Designing a minibinder against a DUF3277 domain-containing protein

The target is the DUF3277 domain-containing protein from Bdellovibrio sp.

Target sequence: MKLFLATAALLLTAIAHATPKLGDYSEFQFTMSQAGQSMVGSYILAIVSDANDGTVGLSTTIHFDGQADQYQETKTEKTALLNDQTINDVLTNCAAYGGVIEQVAVPAGILNSCKMPTQDETGKIVGSMWTSTVPFGIAKQVQTSPEGVTYTLELKKYIVGQ

Starting binder, 78 residues: MKKKRSSSLLRALRRIFRFLQKPLAALLIRIFGKGDFDKFNKDMFKDFIKSLKKNYGFDDDDDPPFDDDDDFPFDKKQ

Predicted structure:
């Protein structure tokens, strides 16, 4: 009896976020800390243009109180960004990627995530990233430099593009 | 059977993760490369900036500086 209902429900596909997509926007609370001192600011990723040639305009903004905002816009290959298929694969096969499925609490809400280690250029683990079904695929990231500077991104607000 | 496909996907994912960090690193280098912060040890920040440049491939000698003082496109986007 229940198998028939479960089988019918498996045919429903969730509408995934179609990232990377024009209008995608993720805003993070950004914290840097070192030796008991910290700075809190914001980091914003947004797709602001699509040339329809496999590239997008990726804008990035960082804000700290008492500092001028820094802004950068770069032409970015869509294949250099997480897409819906990769995000779904990471969430479905999290353990195979060396991660752990967990709910992560960030200002934007409680998100299902795959928490994965991140590596520097030598392959040394330097932190963690929590992948979720949000624009750019990032719910949270924590990383510590060799100098003991810890920086943390926590998703605060996001907008799914059209 | 051998895990070659799994290795390739993991390397691709790691490459994407590193790429997503590159814009953040570039902005941090710009902000902290000015060397004017009250809350952090200045010598540690010099080493931190050097580490960011090395880890993400930003060379001092290869890039024209952003700080062209006579070329200052300060505007609000229309």
């Amino acid at each position: 009896m229940k198998l028939f209902l479960a089988t019918a429900a498996l045919l429903l596909t969730a509408i995934a976020h179609a990232t990377p997509k024009l209008g995608d926007y993720s805003e993070f609370q950004f914290t840097m800390s070192q030796a008991g001192q910290s700075m809190v600011g914001s980091y914003i990723l947004a797709i602001v243009s699509d040339a329809n040639d496999g590239t997008v305009g990726l804008s990035t903004t960082i804000h700290f109180d008492g500092q001028a905002d820094q802004y950068q816009e770069t032409k970015t290959e869509k294949t250099a960004l997480l897409n819906d298929q990769t995000i779904n694969d990471v969430l479905t096969n999290c353990a195979a990627y060396g991660g752990v499925i967990e709910q992560v609490a960030v200002p934007a809400g409680i998100l299902n995530s795959c928490k994965m280690p991140t590596q520097d250029e030598t392959g040394k683990i330097v932190g963690s990233m929590w992948t979720s079904t949000v624009p750019f695929g990032i719910a949270k990231q924590v990383q510590t430099s060799p100098e003991g500077v810890t920086y943390t991104l926590e998703l605060k607000k996001y907008i799914v593009g059209q | 059977m051998k895990k070659k496909r799994s290795s390739s996907l993991l390397r691709a994912l790691r490459r994407i993760f590193r790429f997503l960090q590159k814009p953040l690193a570039a902005l941090l280098i710009r902000i902290f490369g000015k060397g004017d912060f009250d809350k952090f040890n200045k010598d540690m920040f010099k080493d931190f900036i050097k580490s960011l440049k090395k880890n993400y491939g930003f060379d001092d000698d290869d890039d024209p500086p952003f700080d062209d003082d006579d070329d200052f496109p300060f505007d609000k986007k229309q």

Nothing here was measured in a laboratory: the structures are computed, and each mutation's effect was judged from how a structure prediction model rated the interface.

1. The first trial made the mutation K39L in the starting design. The modelled interface neither improved nor deteriorated, so the starting design remained the running best. Position 39 lies near the start of the binder's helix 2. K39 had only light contact with the target's Q37, S38 and M39, and L39 kept just a light touch on M39. With so little contact before or after, a swap from charged to nonpolar probably had little to act on.

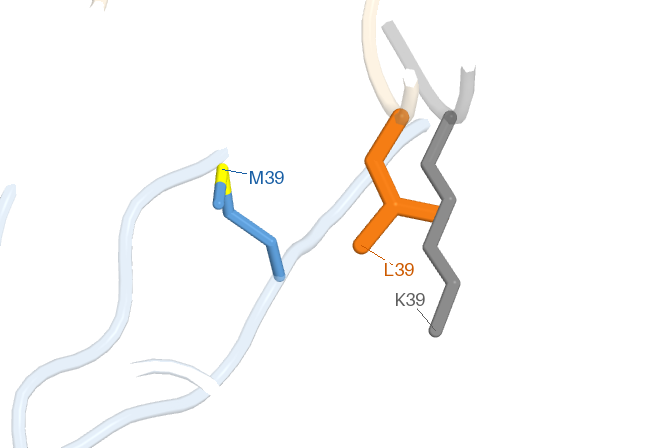
K39L with the old side chain in gray, the new one in orange and the target's M39 in blue, the old binder being laid onto the new pose. The close-ups each come from a single predicted structure, whose polar contacts are dashed; the discussion ignores those that don't recur across predictions.

2. Trial 2 tested N41S, also in helix 2. It was predicted to be harmless, with no gain to carry forward, and the running best stayed as it was. N41 had brushed the target's Q34, and S41 had no lasting contact at all. The shorter serine gave up a touch that was probably too weak to matter.

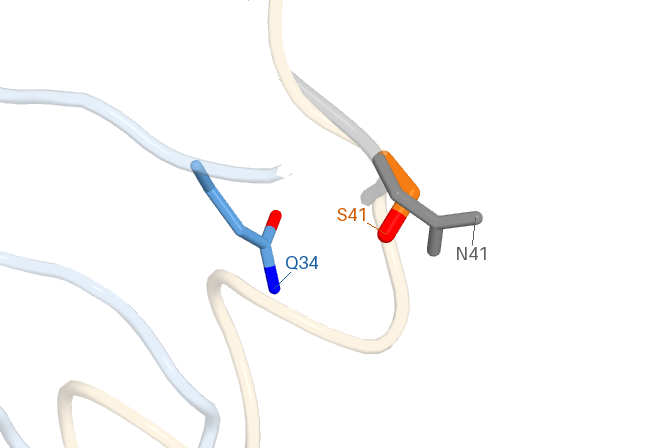
N41S beside the target's Q34.

3. Trial 3 made R30M in helix 1. The modelled interaction got weaker, and the mutation was dropped. R30 had lain against the target's Q70, and its side chain had hydrogen-bonded to the backbone of Y71. M30 kept only a faint contact with Q70. Methionine has no charged, hydrogen-bonding group like arginine's, which may be why it was a poor substitute here. Elsewhere, the binder's L20 lost its contact with the target's L82.

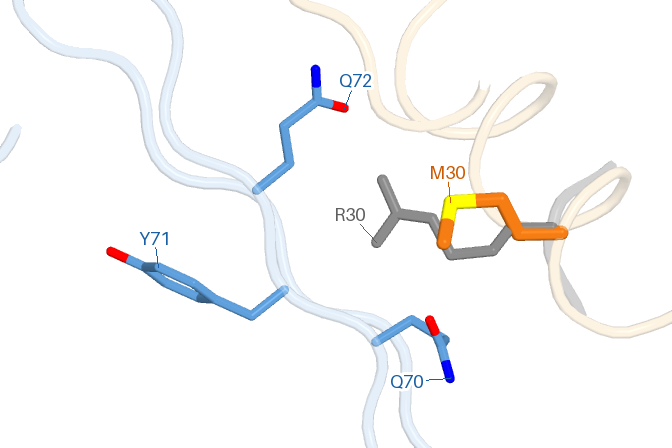
R30M beside the target's Q70, Y71 and Q72.

4. Trial 4 combined R5L + R30M. The pair came out behind the running best in the prediction, and neither mutation was kept. R5, in the loop before helix 1, had no lasting contact with the target, whereas R30 had the contacts with Q70 and Y71 described above. The variant could not be placed reliably against the target, so its new contacts cannot be read. R30M had already been unfavorable alone, which may account for the result, but this trial does not show what R5L did.

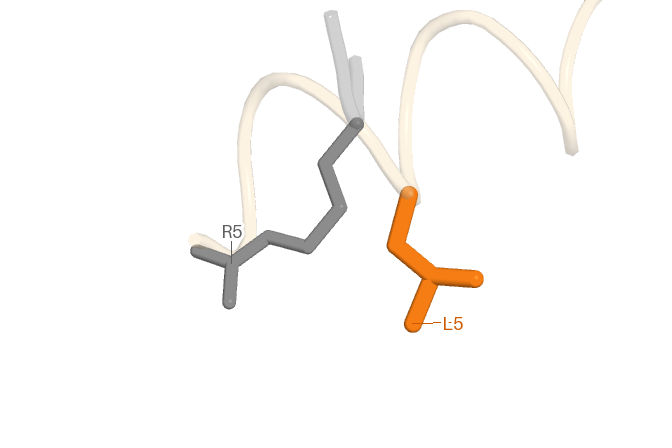
R5L, with no target residue close enough to be drawn.

5. Trial 5 made R18E in helix 1. It was predicted to be harmful, and R18 stayed. The arginine had been in contact with the target's E121, a residue of opposite charge. Glutamate would put two negative charges near each other, a likely reason for the loss. The model gave no dependable placement for this variant, so that repulsion is inferred, not seen.

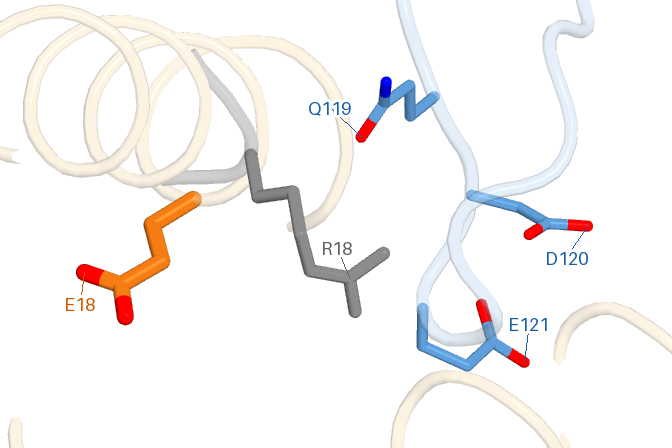
R18E beside the target's Q119, D120 and E121.

6. Trial 6 paired K39E + F48M, both in helix 2. The modelled interface deteriorated, and the running best was unchanged. E39 lost the light contacts K39 had made with the target's Q37, S38 and M39. F48 had touched M32, S145, V149 and Y151, of which M48 kept only M32 and Y151. The smaller contact area at position 48 may have contributed, but the trial cannot separate the two mutations.

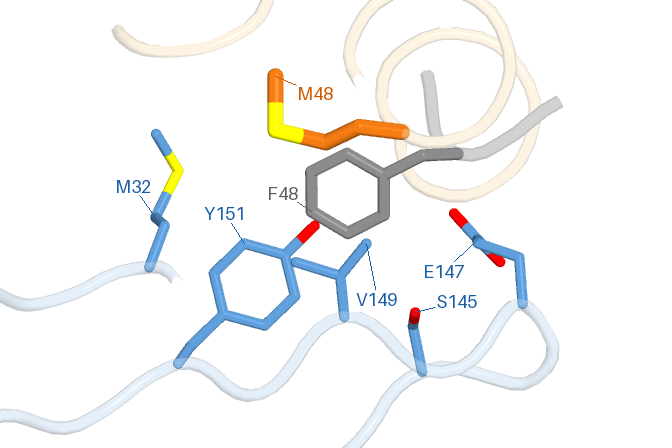
F48M beside the target's M32, S145, E147, V149 and Y151.

7. Trial 7 changed four residues of helix 1 together: L13F + F17R + L27K + F32L. The set fell far behind in the prediction, and none of it was carried forward. L13 had met the target's V90, Y97 and M116; F17 had met L82, M116 and M129; L27 had met T60, T61, I62 and Q70; and F32 had met M32 and M39. No trustworthy pose remained. Placing positive charges at positions 17 and 27, where nonpolar side chains had been, is a plausible cause, though no single mutation can be blamed.

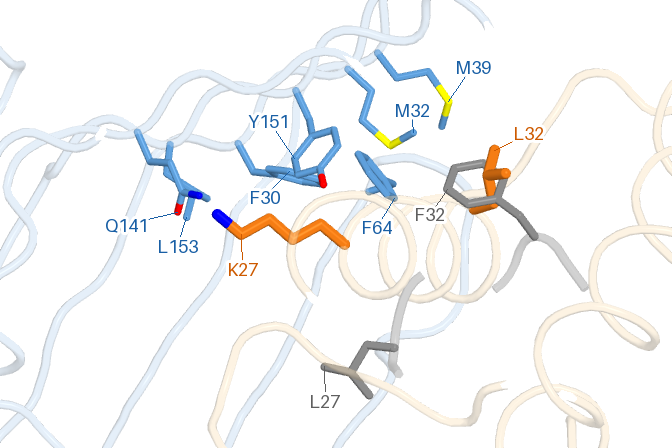
L27K and F32L near the target's F30, M32, M39, F64, Q141, Y151 and L153, with the variant laid onto the earlier design's pose.

8. Trial 8 combined L9F + K34R + F37I + F48Y. The modelled interaction became much weaker, and the running best stood. L9 had grazed the target's Y97 and K34 had grazed Q70. F37, in the loop between the helices, had contacted M39 and Q67, and F48 had its contacts with M32, S145, V149 and Y151. These are fairly conservative swaps, and with the binder's placement uncertain, the contacts do not explain so large a drop.

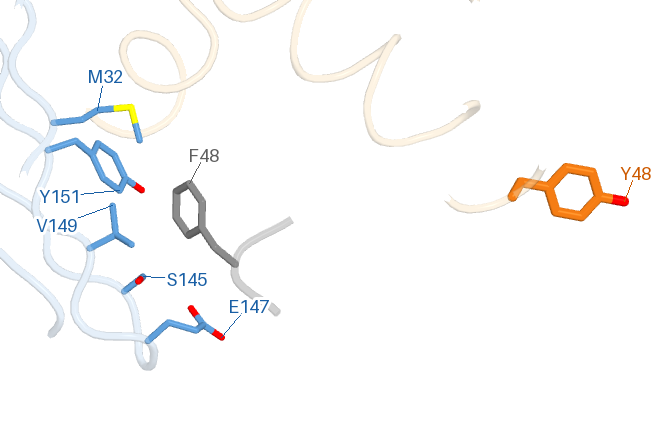
F48Y near the target's M32, S145, E147, V149 and Y151, with the variant laid onto the earlier design's pose.

9. Trial 9 introduced L9K + F17W + N41E + L52I, the first two in helix 1 and the others in helix 2. The modelled interface improved, and all four mutations entered the running best. K9 formed a salt bridge with the target's D89 and rested on Y97, where L9 had made only slight contact. W17 kept F17's contacts with M116 and M129 but lost L82. E41 now touched M39, while I52 lost L52's light contact with Y151. The new pairing of opposite charges at K9 is a reasonable candidate for the gain, but the four were never tested apart.

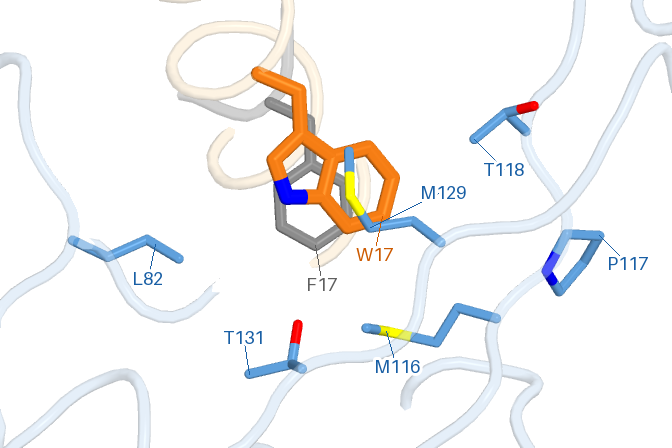
F17W beside the target's L82, M116, P117, T118, M129 and T131.

10. Trial 10 made R14N in helix 1. It made no real difference in the prediction, so R14 was retained. The arginine had hydrogen-bonded to the target's Q119. N14 also reached Q119, this time hydrogen-bonding to its backbone, and touched T118 as well. Both side chains are polar and both kept a hydrogen bond to the same residue, which probably explains the even result.

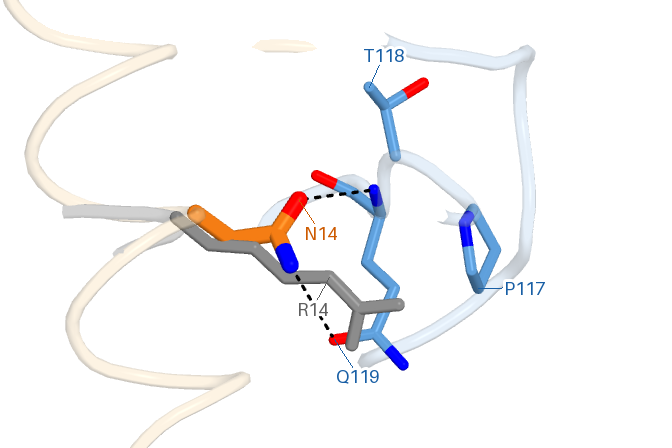
R14N beside the target's P117, T118 and Q119.

11. Trial 11 made N55T, near the end of helix 2. The prediction held level, and the running best kept N55. The asparagine had contacted the target's D120. T55 turned instead to Q143, with a hydrogen bond and close contact. One small polar side chain replaced another and one contact replaced another, so the changes may simply have balanced.

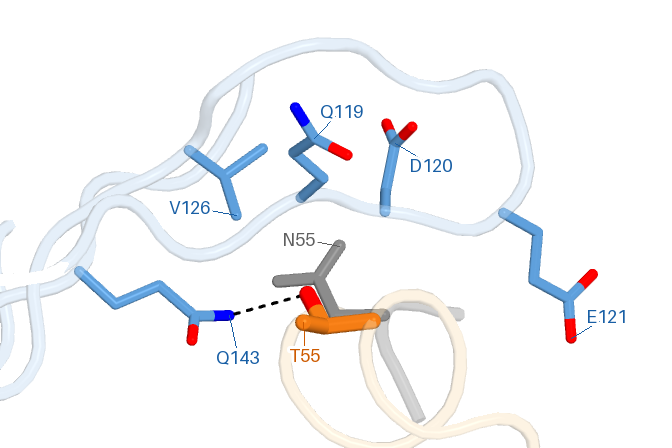
N55T beside the target's Q119, D120, E121, V126 and Q143.

12. Trial 12 made Q21T in helix 1. The mutant came out behind in the prediction and was set aside. Q21 had hydrogen-bonded to the target's Q141. T21 had only weak contacts with Y43, Q141 and L153, and no hydrogen bond. Threonine is polar too, but shorter, and it was probably too short to replace what glutamine did here.

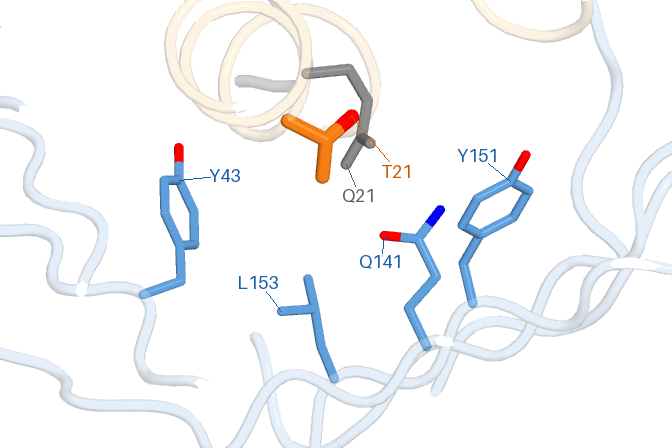
Q21T beside the target's Y43, Q141, Y151 and L153.

13. Trial 13 made L10Y, near the start of helix 1. The modelled interaction got stronger, and Y10 joined the running best. L10 had made only slight contact with the target's Y97. The tyrosine side chain hydrogen-bonded to the backbone of P117 instead. Leucine's side chain cannot form such a bond, so this new contact is the likeliest source of the gain.

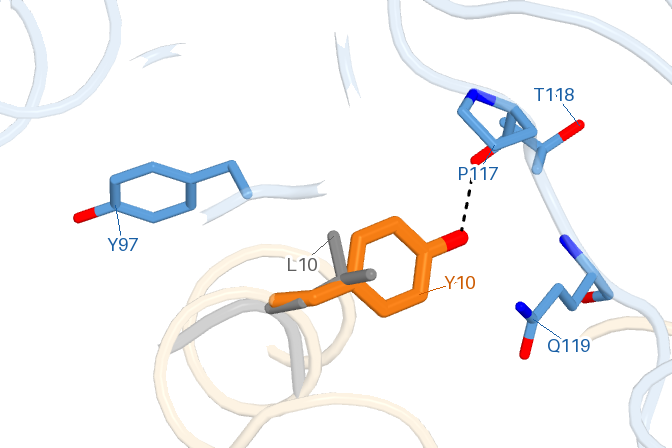
L10Y beside the target's Y97, P117, T118 and Q119.

14. Trial 14 made F45I in helix 2. It was predicted to be helpful, and I45 was carried forward. F45 had touched the target's M32, M39 and F64, while I45 touched only M39. Elsewhere, the binder's L13 gained V90 and L20 gained L45, but L28 lost F30 and M44 lost M39. The side chain stayed nonpolar but became smaller, and the contacts do not clearly explain why that should help.

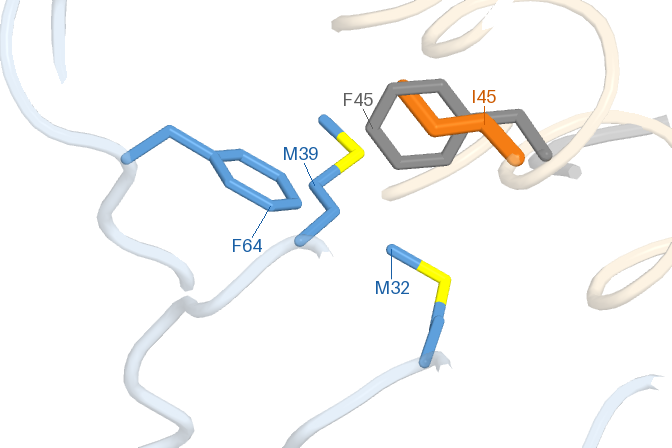
F45I beside the target's M32, M39 and F64.

15. Trial 15 made L20Q in the middle of helix 1. The modelled interface deteriorated, and L20 stayed. The backbone hydrogen bond from position 20 to the target's Y43 survived. The new side chain even touched L81 and I138 and hydrogen-bonded to the backbone of L82 and F136, though L20's contact with L45 was gone. More contacts did not mean a better prediction. Perhaps a polar side chain is costly among so many nonpolar ones.

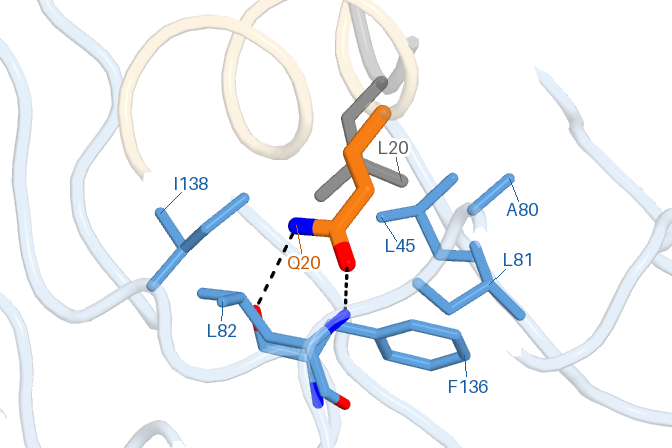
L20Q beside the target's L45, A80, L81, L82, F136 and I138.

16. Trial 16 paired F40W + I45Y in helix 2. The pair was predicted to be strongly harmful, and the running best kept F40 and I45. W40 held on to the target's Q37, adding a hydrogen bond to it and a contact with M39. Y45, however, had no lasting contact, where I45 had rested on M39. Losing that nonpolar contact may have hurt, but the trial cannot assign the damage to either mutation.

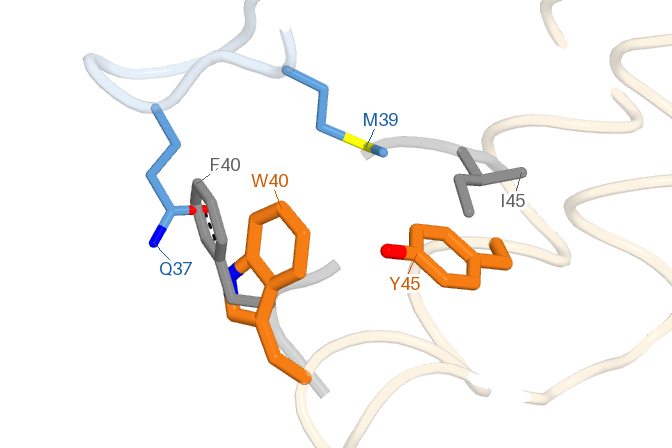
F40W and I45Y beside the target's Q37 and M39, with the old binder laid onto the new pose.

17. Trial 17 paired F40E + F48V, again in helix 2. The pair came out ahead in the prediction, and both mutations were adopted. E40 kept F40's contact with the target's Q37. V48 touched M32, V149 and Y151, while F48's contact with F30 and its backbone hydrogen bond to Y151 were lost. In helix 1, the binder's F19 gained L45, L82 and F136. A polar side chain beside Q37 and a compact nonpolar one at position 48 may both suit their surroundings, but their effects were not separated.

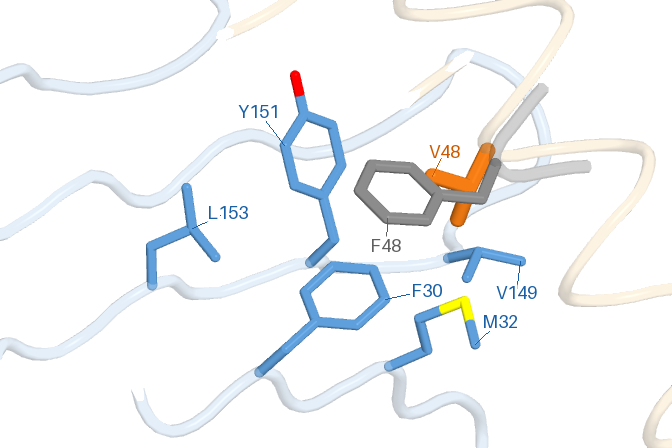
F48V beside the target's F30, M32, V149, Y151 and L153.

18. Trial 18 combined K3Q + S6A + K34E + E41K. The prediction barely moved, and none of the four was adopted. Position 3 had no lasting contact before or after, and A6 lost S6's slight touch on the target's Q119. E34 gained a hydrogen bond to Q70, which K34 had only grazed. K41 kept E41's contact with M39 despite the reversed charge. The contacts at positions 34 and 41 thus survived a change of charge, which may be why the set was neutral overall.

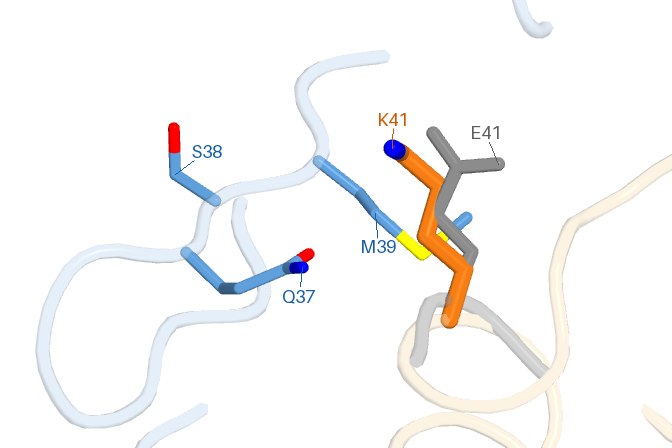
E41K beside the target's Q37, S38 and M39.

The overall best is therefore the design from trial 17, predicted to be far ahead of the start. It carries L9K, L10Y, F17W, F40E, N41E, F45I, F48V and L52I.

Final binder: MKKKRSSSKYRALRRIWRFLQKPLAALLIRIFGKGDFDKEEKDMIKDVIKSIKKNYGFDDDDDPPFDDDDDFPFDKKQ

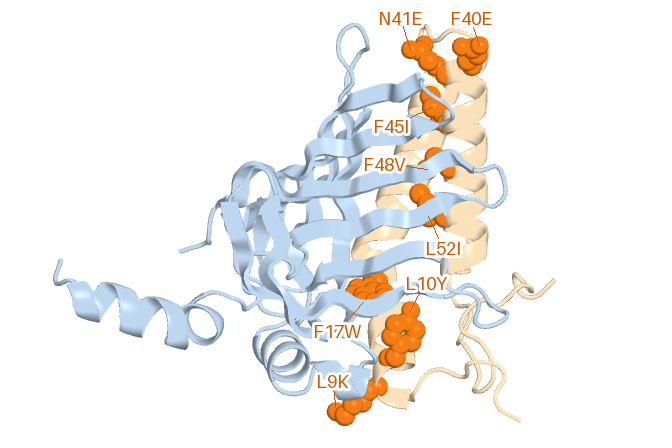
The whole final complex, with the target in pale blue, the binder in pale orange and the side chains that differ from the start as orange spheres.

What do the predictions favor against this target? Mostly, a first helix with a nonpolar face. In the final model, L13, W17, F19, L20, L24, L27 and L28 cover nonpolar target residues including M116, M129, L45, L82, F30 and I62. Position 20 has the clearest test: glutamine was unfavorable there even with new hydrogen bonds. Charge at positions 17 and 27 is best avoided, though that evidence comes from a group of four mutations.

Around this face, particular polar side chains seem to matter. Arginine is favored over methionine at position 30, glutamine over threonine at 21, and arginine over glutamate at 18, near the target's E121. Tyrosine at 10 was helpful by itself. Lysine at 9 pairs well with the target's D89, but its benefit was not isolated. Position 14 accepted either arginine or asparagine.

The second helix favors compact nonpolar side chains at 45 and 48. Isoleucine at 45 has support from a single mutation, while valine at 48 was tested only alongside F40E. Methionine and tyrosine at 48, and tyrosine at 45, appeared only in combinations that fared worse. Glutamate at 40 looks suitable beside Q37, with the same reservation. Positions 39, 41 and 55 each tolerated a single substitution, so they offer less leverage.

Finally, a longer list of contacts is not a goal in itself. The predictions favor side chains whose charge, size and polarity match the target residues they meet.